Side chains at the interface of a nanobody and HPr

The target is the phosphocarrier protein HPr from Planococcus: MAHKKFFITAEEGLHARPAAALVSEANRFESELSLEFKDTKVNMKSILGVMGLGIPTRSDITIHAEGPDEQEAIAGTSALLLEKGMIDADS

The starting binder is a nanobody (VHH) of 125 residues: QVQLQESGGGLVQAGGSLRLSCTTSGFTSSILRLSWFRQAPGEEREFVGAIYLSIGRTDYADSVKGRFTISRDNAKNTFYLQMNSLKTEDTAVYYCAALHTVSRGSSPGPERLYWGQGTQVTVSS

Structure prediction before any mutation:
């Protein structure tokens, strides 16, 4: 199992457009992927789950990966968050 | 200091081929993923493909699968995008990017995404 914490700095939070991009990226991997916000974990491959978290700006989140490509899944989703400006380069 | 430099862009006719290079410098064994992106005028930047350095896995966007191939030459600190069967919709500025981290023992350190300056690819009909 692998995991990584992130701090969302995008002013609108993890809203529909970047959420859809993140879900699409998560679906490239065989590993199970979960997105954690506060006390709630959801299936990160489900747009309804991710949008249901309602993640605002300046939130701590954790991505969890379990499976044969778990390290690649963490790397790919990290790069997507950076590329979309959801987190700062130093987070 | 980490740096990336693209080369190999140019004008090519539809159906043709082109090979882009991305030379990396200042990297240590902490590079996690090397990737290509592209951006056409008035469009959002688009993921093209990536290679994950731990196991050599490659991933591609559906729009380029079967036509584009990523490879690397560790001895030259260079990775490549081989583009075959080019279409006019492949016209864009192509960027290479590196996901890099500073290791702290067994824990992952801060991650940064480094970008090259881009190279223009123009596919004419």

The site on HPr is largely helical and rich in acidic residues. One stretch presents Glu25 and Arg28, followed by Phe29 in a loop. Another presents Glu72, Ala75, Ser78, Ala79, Leu82 and Glu83. Around them lie the target's Asp69 in a loop, Lys4 on a strand, and the C-terminal tail from Ala89 to Ser91. The nanobody meets this surface with all three CDR loops and part of its framework.

Residues are numbered sequentially along each chain, not by an antibody scheme. Every structure and binding effect described here is computed, not measured. Each trial edits the binder and is compared with the reference, the best design so far, which at first is the starting sequence.

Trial 1 makes the CDR2 edit Ile55Ser, which outperforms the reference in silico by a wide margin. The isoleucine rests against target Glu72, whereas the serine forms a hydrogen bond with it. A hydrocarbon side chain has little to offer a carboxylate, so the gain probably comes from giving this charged group a polar partner. Ser55 is carried forward.

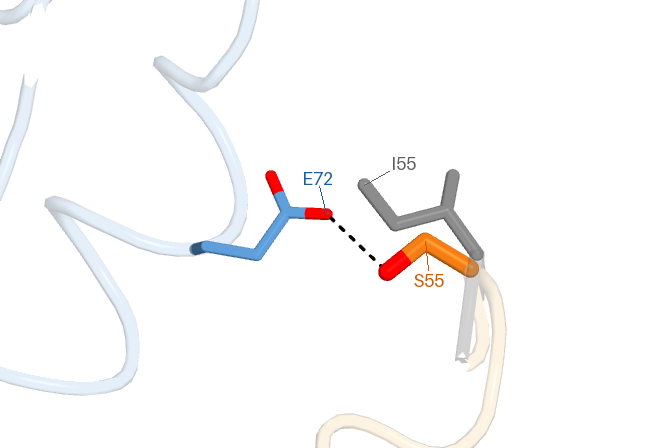
Ile55Ser beside target Glu72, with the old side chain in gray, the new one in orange and the target in blue. The close-ups each come from a single predicted structure, whose polar contacts are dashed; some don't hold up in repeat predictions, and the text doesn't count them.

In trial 2, Leu99Pro in CDR3 underperforms badly in silico. Leu99 covers target Ala75 and Ala79, whose small side chains leave room for a larger nonpolar group against the helix. With proline, the binder cannot be placed reliably on the target. Proline has less reach, lacks a backbone NH and restricts the chain, so it may both uncover the patch and distort the base of CDR3. Leucine stays.

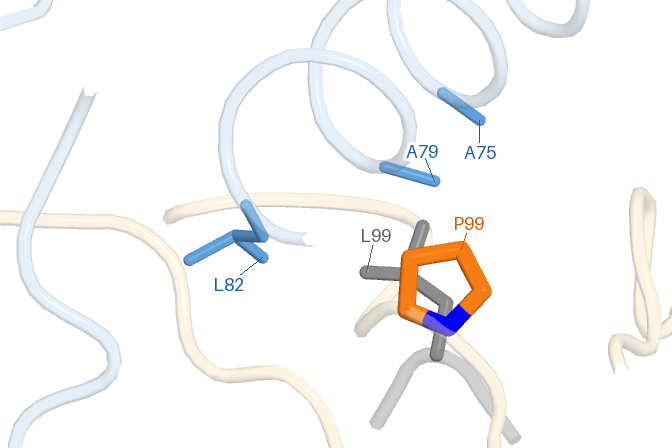
Leu99Pro with target Ala75, Ala79 and Leu82.

Trial 3 tests Gly109Val in CDR3, and the variant strongly underperforms the reference in silico. The glycine backbone hydrogen-bonds to target Lys4, which valine only grazes. Farther away, binder Arg45 loses its hydrogen bond to the backbone of target Glu83, and the backbone of binder Tyr60 loses its bond to target Arg28, although binder Asp59 now leans on that arginine. These scattered changes suggest that valine shifts how this version of the binder sits. The edit is dropped.

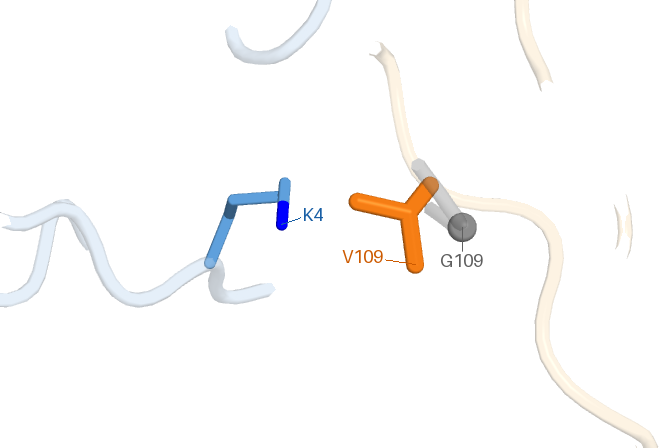
Gly109Val near target Lys4.

Ser107Gly, the CDR3 edit of trial 4, performs on a par with the reference. Neither residue keeps up a contact with HPr, so removing the side chain appears to cost the interface nothing. The reference keeps its serine.

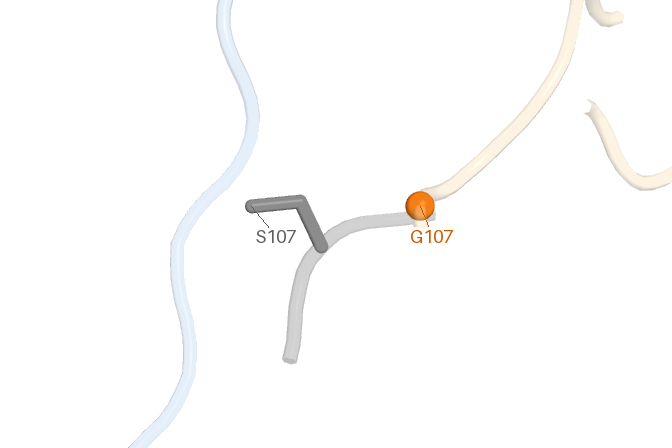
Ser107Gly, with the old binder overlaid on the new pose and no target residue near enough to draw.

Trial 5 combines Ser106Asn + Gly109Leu in CDR3 and underperforms in silico. Position 106 has no lasting contact with the target before or after, while leucine at 109 gives up the backbone hydrogen bond to target Lys4. That loss may contribute, but the trial cannot separate the edits. Neither is kept.

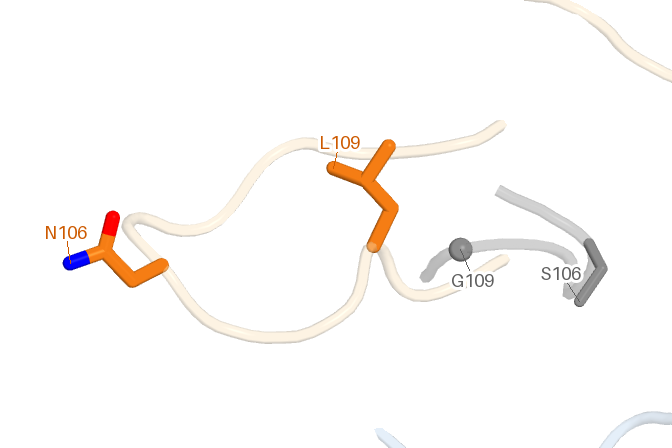
Ser106Asn + Gly109Leu, with no target residue near enough to draw.

With Tyr52Asp in CDR2, the variant of trial 6 underperforms heavily in silico. The tyrosine lies against target Phe29, Glu72 and Ala75, spanning the two main stretches of the site. With aspartate, no dependable model of the complex emerges. The edit removes a broad aromatic surface and brings a negative charge close to target Glu72, and either could be harmful. Tyrosine is retained.

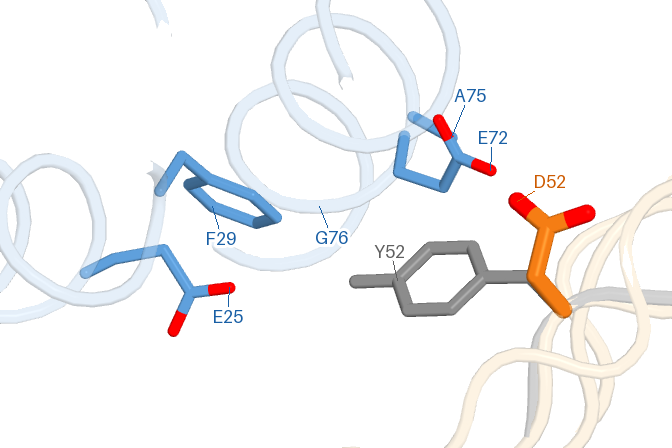
Tyr52Asp overlaid on the reference pose, with target Glu25, Phe29, Glu72, Ala75 and Gly76.

Trial 7 makes Ser107Ala, and the computed result is essentially unchanged. Alanine, like serine and glycine, finds no regular partner on HPr. The position seems indifferent among these small residues, and the reference stands.

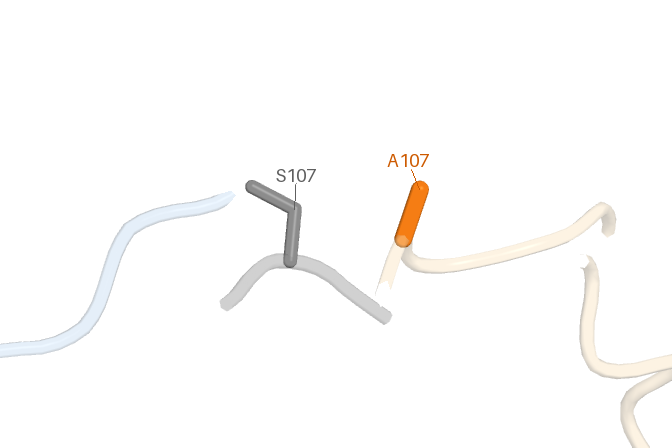
Ser107Ala, with the old binder overlaid on the new pose and no target residue within drawing range.

In trial 8, the CDR3 edit Glu111Leu underperforms the reference in silico. Glutamate lies against target Lys4 and hydrogen-bonds to target Ser78. Leucine keeps the first contact but has no polar group for the second. Binder Arg45 and Arg57 also lose their hydrogen bonds to the backbones of target Glu83 and Arg28, respectively, and a new salt bridge from binder Glu44 to target Lys84 apparently does not compensate. A spot between a lysine and a serine probably suits a carboxylate better than a hydrocarbon. Glu111 stays.

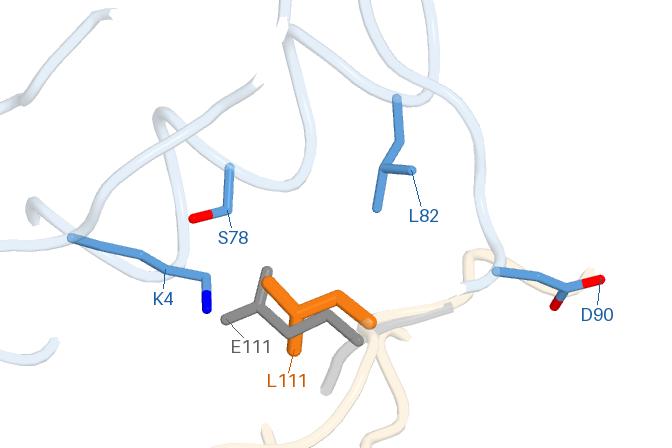
Glu111Leu with target Lys4, Ser78, Leu82 and Asp90.

Trial 9 shortens a CDR3 side chain with Leu113Val and underperforms in silico by a large margin. Leucine sits against target Leu82 and Glu83, while the valine variant has no trustworthy placement. Valine is also nonpolar, but it is a carbon shorter and branches next to the backbone, so it may fail to reach the helix. Shape seems to matter here as well as hydrophobicity, and leucine is kept.

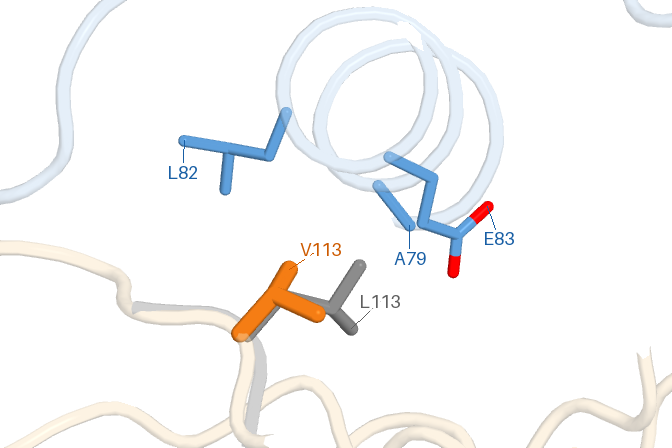
Leu113Val with target Ala79, Leu82 and Glu83.

Tyr52Arg, in trial 10, greatly underperforms the reference in silico. The tyrosine's fit against target Phe29, Glu72 and Ala75 gives way to a complex too uncertain to interpret. A positive charge might seem suited to the acidic surroundings, yet both charges now fare poorly at this position. That points to the loss of the tyrosine itself as the likely problem. The edit is discarded.

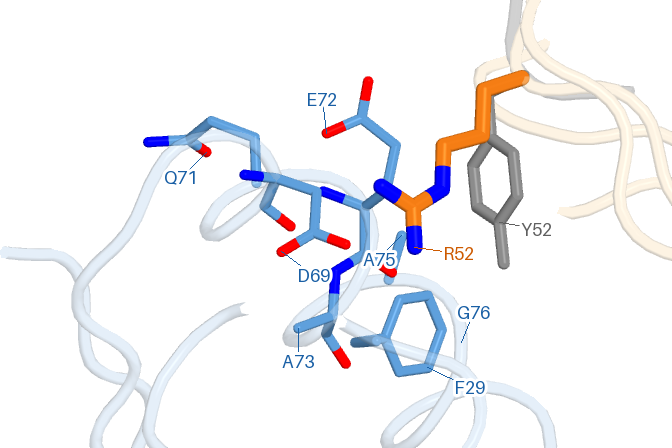
Tyr52Arg overlaid on the reference pose, with target residues including Phe29, Asp69, Glu72 and Ala75.

Trial 11 pairs Glu111Leu + Arg112Asp in CDR3, and the pair underperforms in silico. Leucine again touches target Lys4 without bonding to Ser78. Arg112 rests on target Ala89, whereas aspartate only brushes Leu82, Ala89 and Asp90. Binder Arg45 loses its hold on target Glu83, and binder Asp59 gains a contact with target Arg28. Since Glu111Leu underperforms alone, the aspartate evidently does not rescue it, but its own effect is unclear. Neither edit is carried forward.

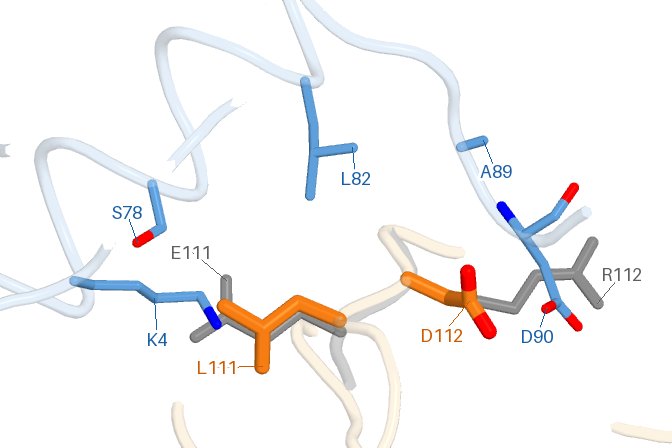
Glu111Leu + Arg112Asp with target Lys4, Ser78, Leu82, Ala89 and Asp90.

Trial 12 reverses a charge in CDR2 with Arg57Asp, which underperforms severely in silico. The arginine forms a salt bridge with target Asp69, hydrogen-bonds to the backbone of target Arg28, and lies along Phe29, Asp69 and Glu72. The aspartate variant cannot be positioned with confidence. A short acidic side chain probably cannot reach the same partners and would be repelled by the two nearby carboxylates. Arg57 remains.

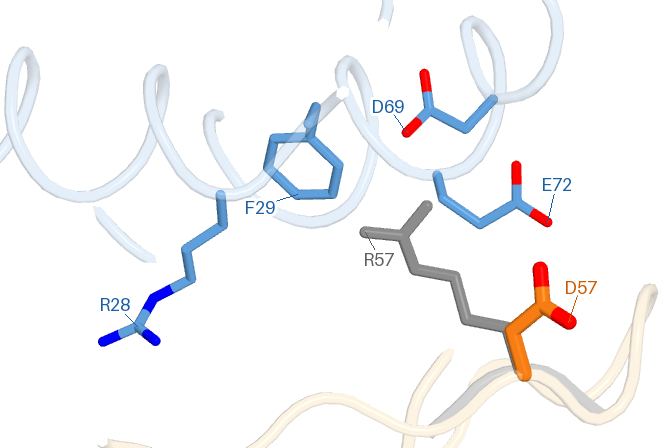
Arg57Asp overlaid on the reference pose, with target Arg28, Phe29, Asp69 and Glu72.

In trial 13, Arg33Thr in CDR1 underperforms the reference by a long way in silico. Arg33 makes a salt bridge with target Glu25, and with threonine there is no reliable bound arrangement. Threonine is short and neutral, so the result suggests that this position needs the arginine's reach, its charge or both. The reference is unchanged.

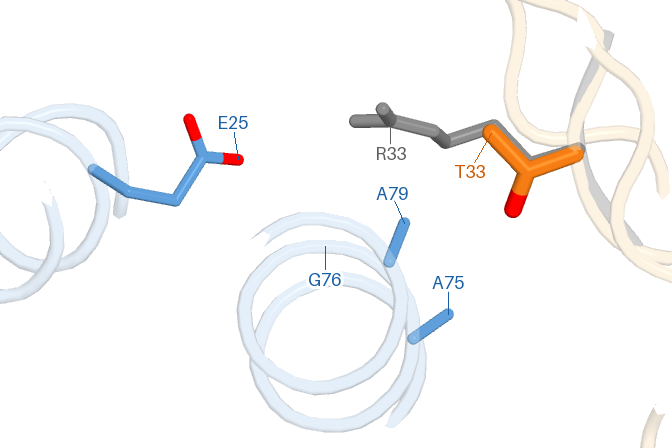
Arg33Thr overlaid on the reference pose, with target Glu25, Ala75, Gly76 and Ala79.

Trial 14 removes a single hydroxyl with Tyr52Phe, and the variant underperforms sharply in silico. Phenylalanine keeps the ring that meets target Phe29, Glu72 and Ala75, yet the binder's placement becomes uncertain. An aromatic ring alone therefore seems insufficient. The hydroxyl may help the fit or support the loop, but it shows no hydrogen bond to the target, and the contacts do not explain its importance. Tyr52 stays.

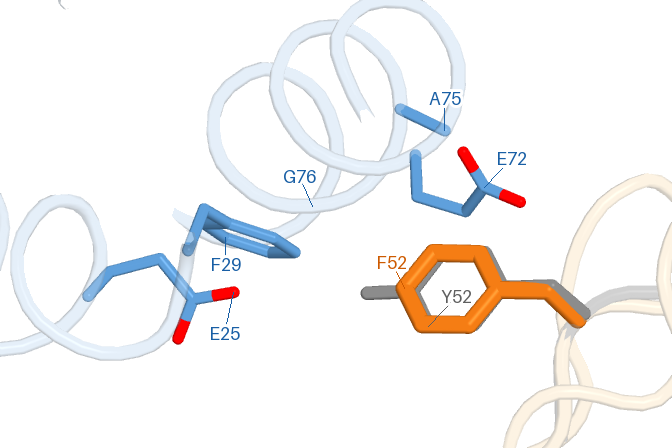
Tyr52Phe with target Glu25, Phe29, Glu72, Ala75 and Gly76.

Pro110Ser, the CDR3 edit of trial 15, outperforms the reference in silico. Proline rests on target Asp90, while serine only skims Lys4 and Asp90, and nearby binder Pro108 gains a contact with target Lys5. Since serine itself touches so little, the benefit may be indirect: removing the proline ring could let the loop settle more comfortably beside the target's strand. Ser110 joins Ser55 in the reference.

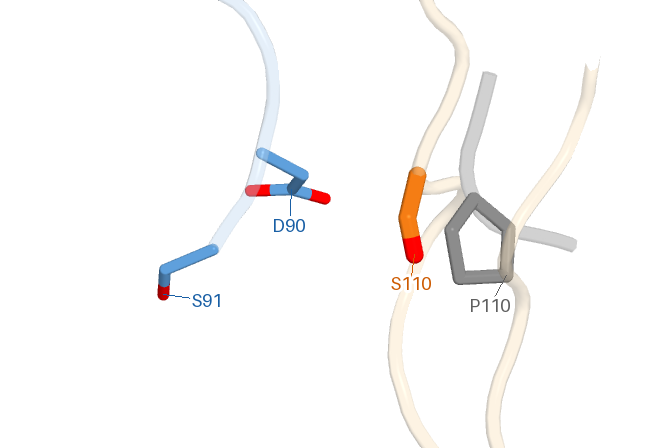
Pro110Ser with target Asp90 and Ser91.

Trial 16 combines Tyr52Ala + Arg112Lys and underperforms in silico by a wide margin. In the reference, Tyr52 covers target Phe29, Glu72 and Ala75, and Arg112 touches target Ala89. The variant yields no model firm enough to show new contacts. Losing the tyrosine is a plausible cause, given the other results at position 52, although the lysine is not tested alone. Both edits are dropped.

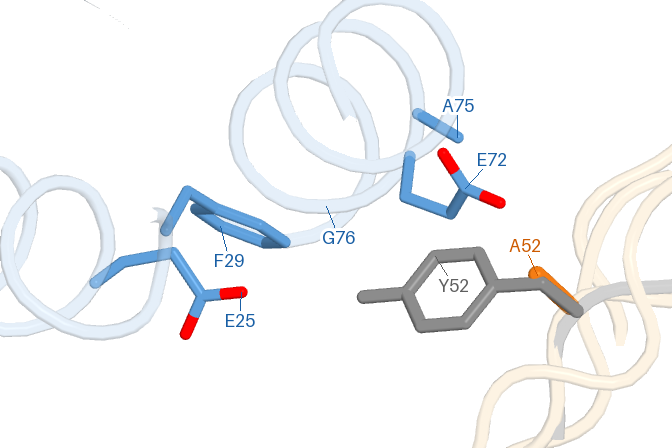
Tyr52Ala overlaid on the reference pose, with target Glu25, Phe29, Glu72, Ala75 and Gly76.

In trial 17, Asp59Asn + Pro108Gly outperforms the reference in silico. In CDR2, Asp59 only grazes target Phe29, whereas asparagine lies against target Arg28. In CDR3, glycine gives up the proline's contact with target Lys5 and lightly touches Lys4 and Ser91.

The surrounding contacts shift too. Binder Arg33 and Tyr52 both reach target Gly76. Binder Arg57 gains a hydrogen bond to the backbone of target Pro68, while losing its bond to the Arg28 backbone, its contact with Phe29 and its salt bridge with Asp69. One less negative charge facing an acidic target may help, as may a more flexible CDR3, but neither edit can be credited alone. Both are carried forward.

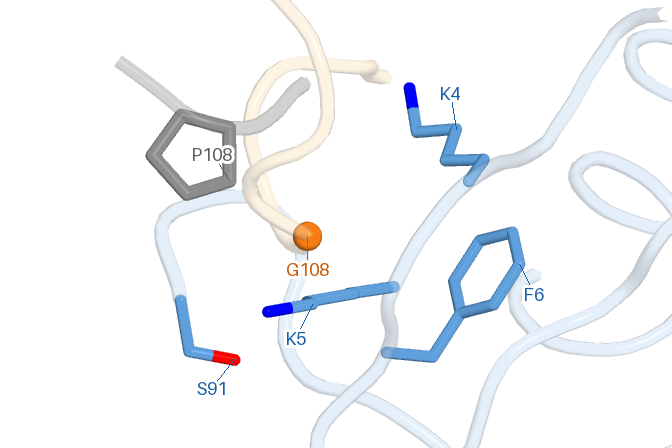
Pro108Gly, with the old binder overlaid on the new pose, beside target Lys4, Lys5, Phe6 and Ser91.

Trial 18 makes Gly109Lys, which roughly matches the reference in silico. Gly109 now forms a backbone-to-backbone hydrogen bond with target Ser91, and lysine has no persistent contact, so that bond appears dispensable. The contrast with the valine and leucine variants could reflect the polar side chain or the loop's having since lost two prolines. Glycine is retained.

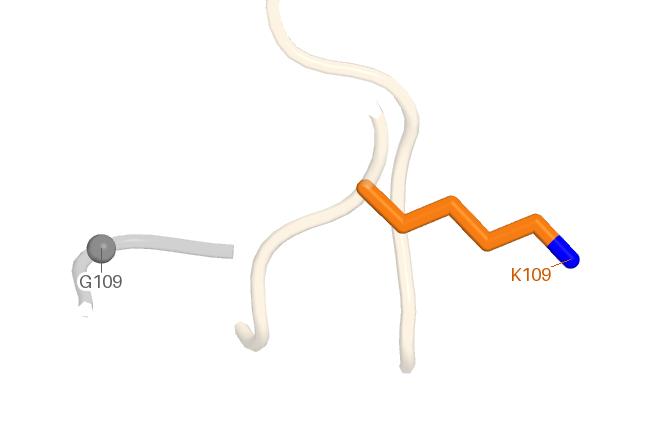
Gly109Lys, with the old binder overlaid on the new pose and no target residue near enough to draw.

With Gly109Gln in trial 19, the variant is about level with the reference in silico. Glutamine also forgoes the bond to target Ser91 and finds no regular partner. This version of the loop seems to tolerate a long polar residue here without benefiting from it, and the edit is not kept.

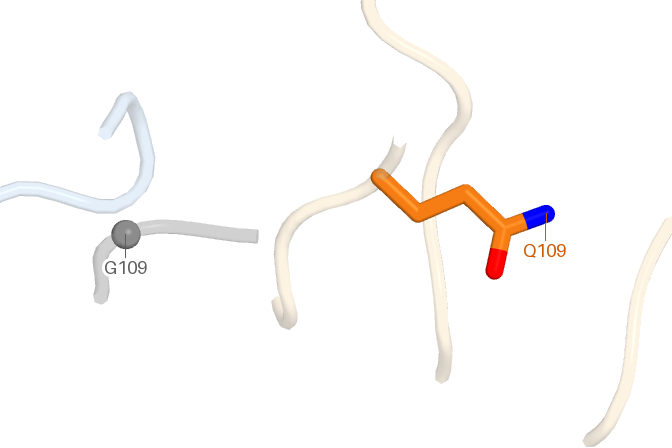
Gly109Gln, with the old binder overlaid on the new pose and no target residue within drawing range.

The best design overall is that of trial 17, carrying Ile55Ser + Asp59Asn + Pro108Gly + Pro110Ser. It far outperforms the starting binder in silico, and its interface is predicted with confidence. Its sequence is: QVQLQESGGGLVQAGGSLRLSCTTSGFTSSILRLSWFRQAPGEEREFVGAIYLSSGRTNYADSVKGRFTISRDNAKNTFYLQMNSLKTEDTAVYYCAALHTVSRGSSGGSERLYWGQGTQVTVSS

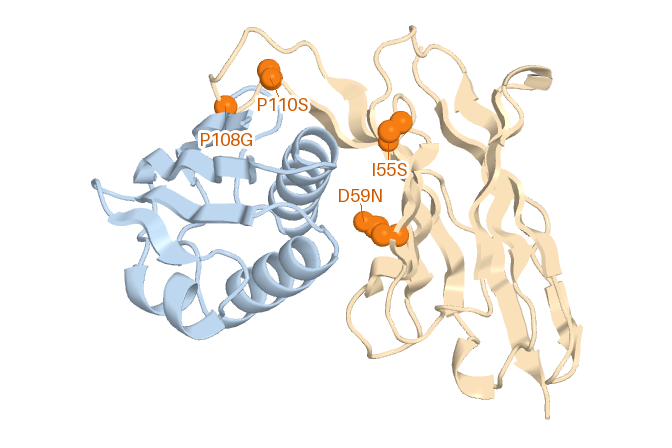
The final complex, with the target in pale blue, the binder in pale orange and the side chains that differ from the start as orange spheres.

The predictions favor a binder that answers HPr's acidic residues with positive or polar groups. In the final model, binder Arg33 forms a salt bridge with target Glu25, Arg57 forms one with target Glu72, and Ser55 hydrogen-bonds to that same glutamate. Where the target offers Lys4 and Ser78, the preference reverses, and binder Glu111 supplies a salt bridge and a hydrogen bond. Binder framework residues Phe37, Arg45 and Trp115 gather around target Glu83, while Phe47 meets target Arg28 and Glu44 pairs with target Arg17, though no trial tests these positions.

The predictions also favor particular shapes against the helical face: tyrosine at binder position 52, and leucine at 99 and 113. They argue against even the conservative edits Tyr52Phe and Leu113Val, and against proline at 99, an acid at 57, a short neutral residue at 33, or a hydrocarbon in place of the polar groups at 55 and 111. The room for variation appears to lie in binder residues 107 to 110, where the predictions favor small or polar residues and give no support to branched nonpolar side chains at 109.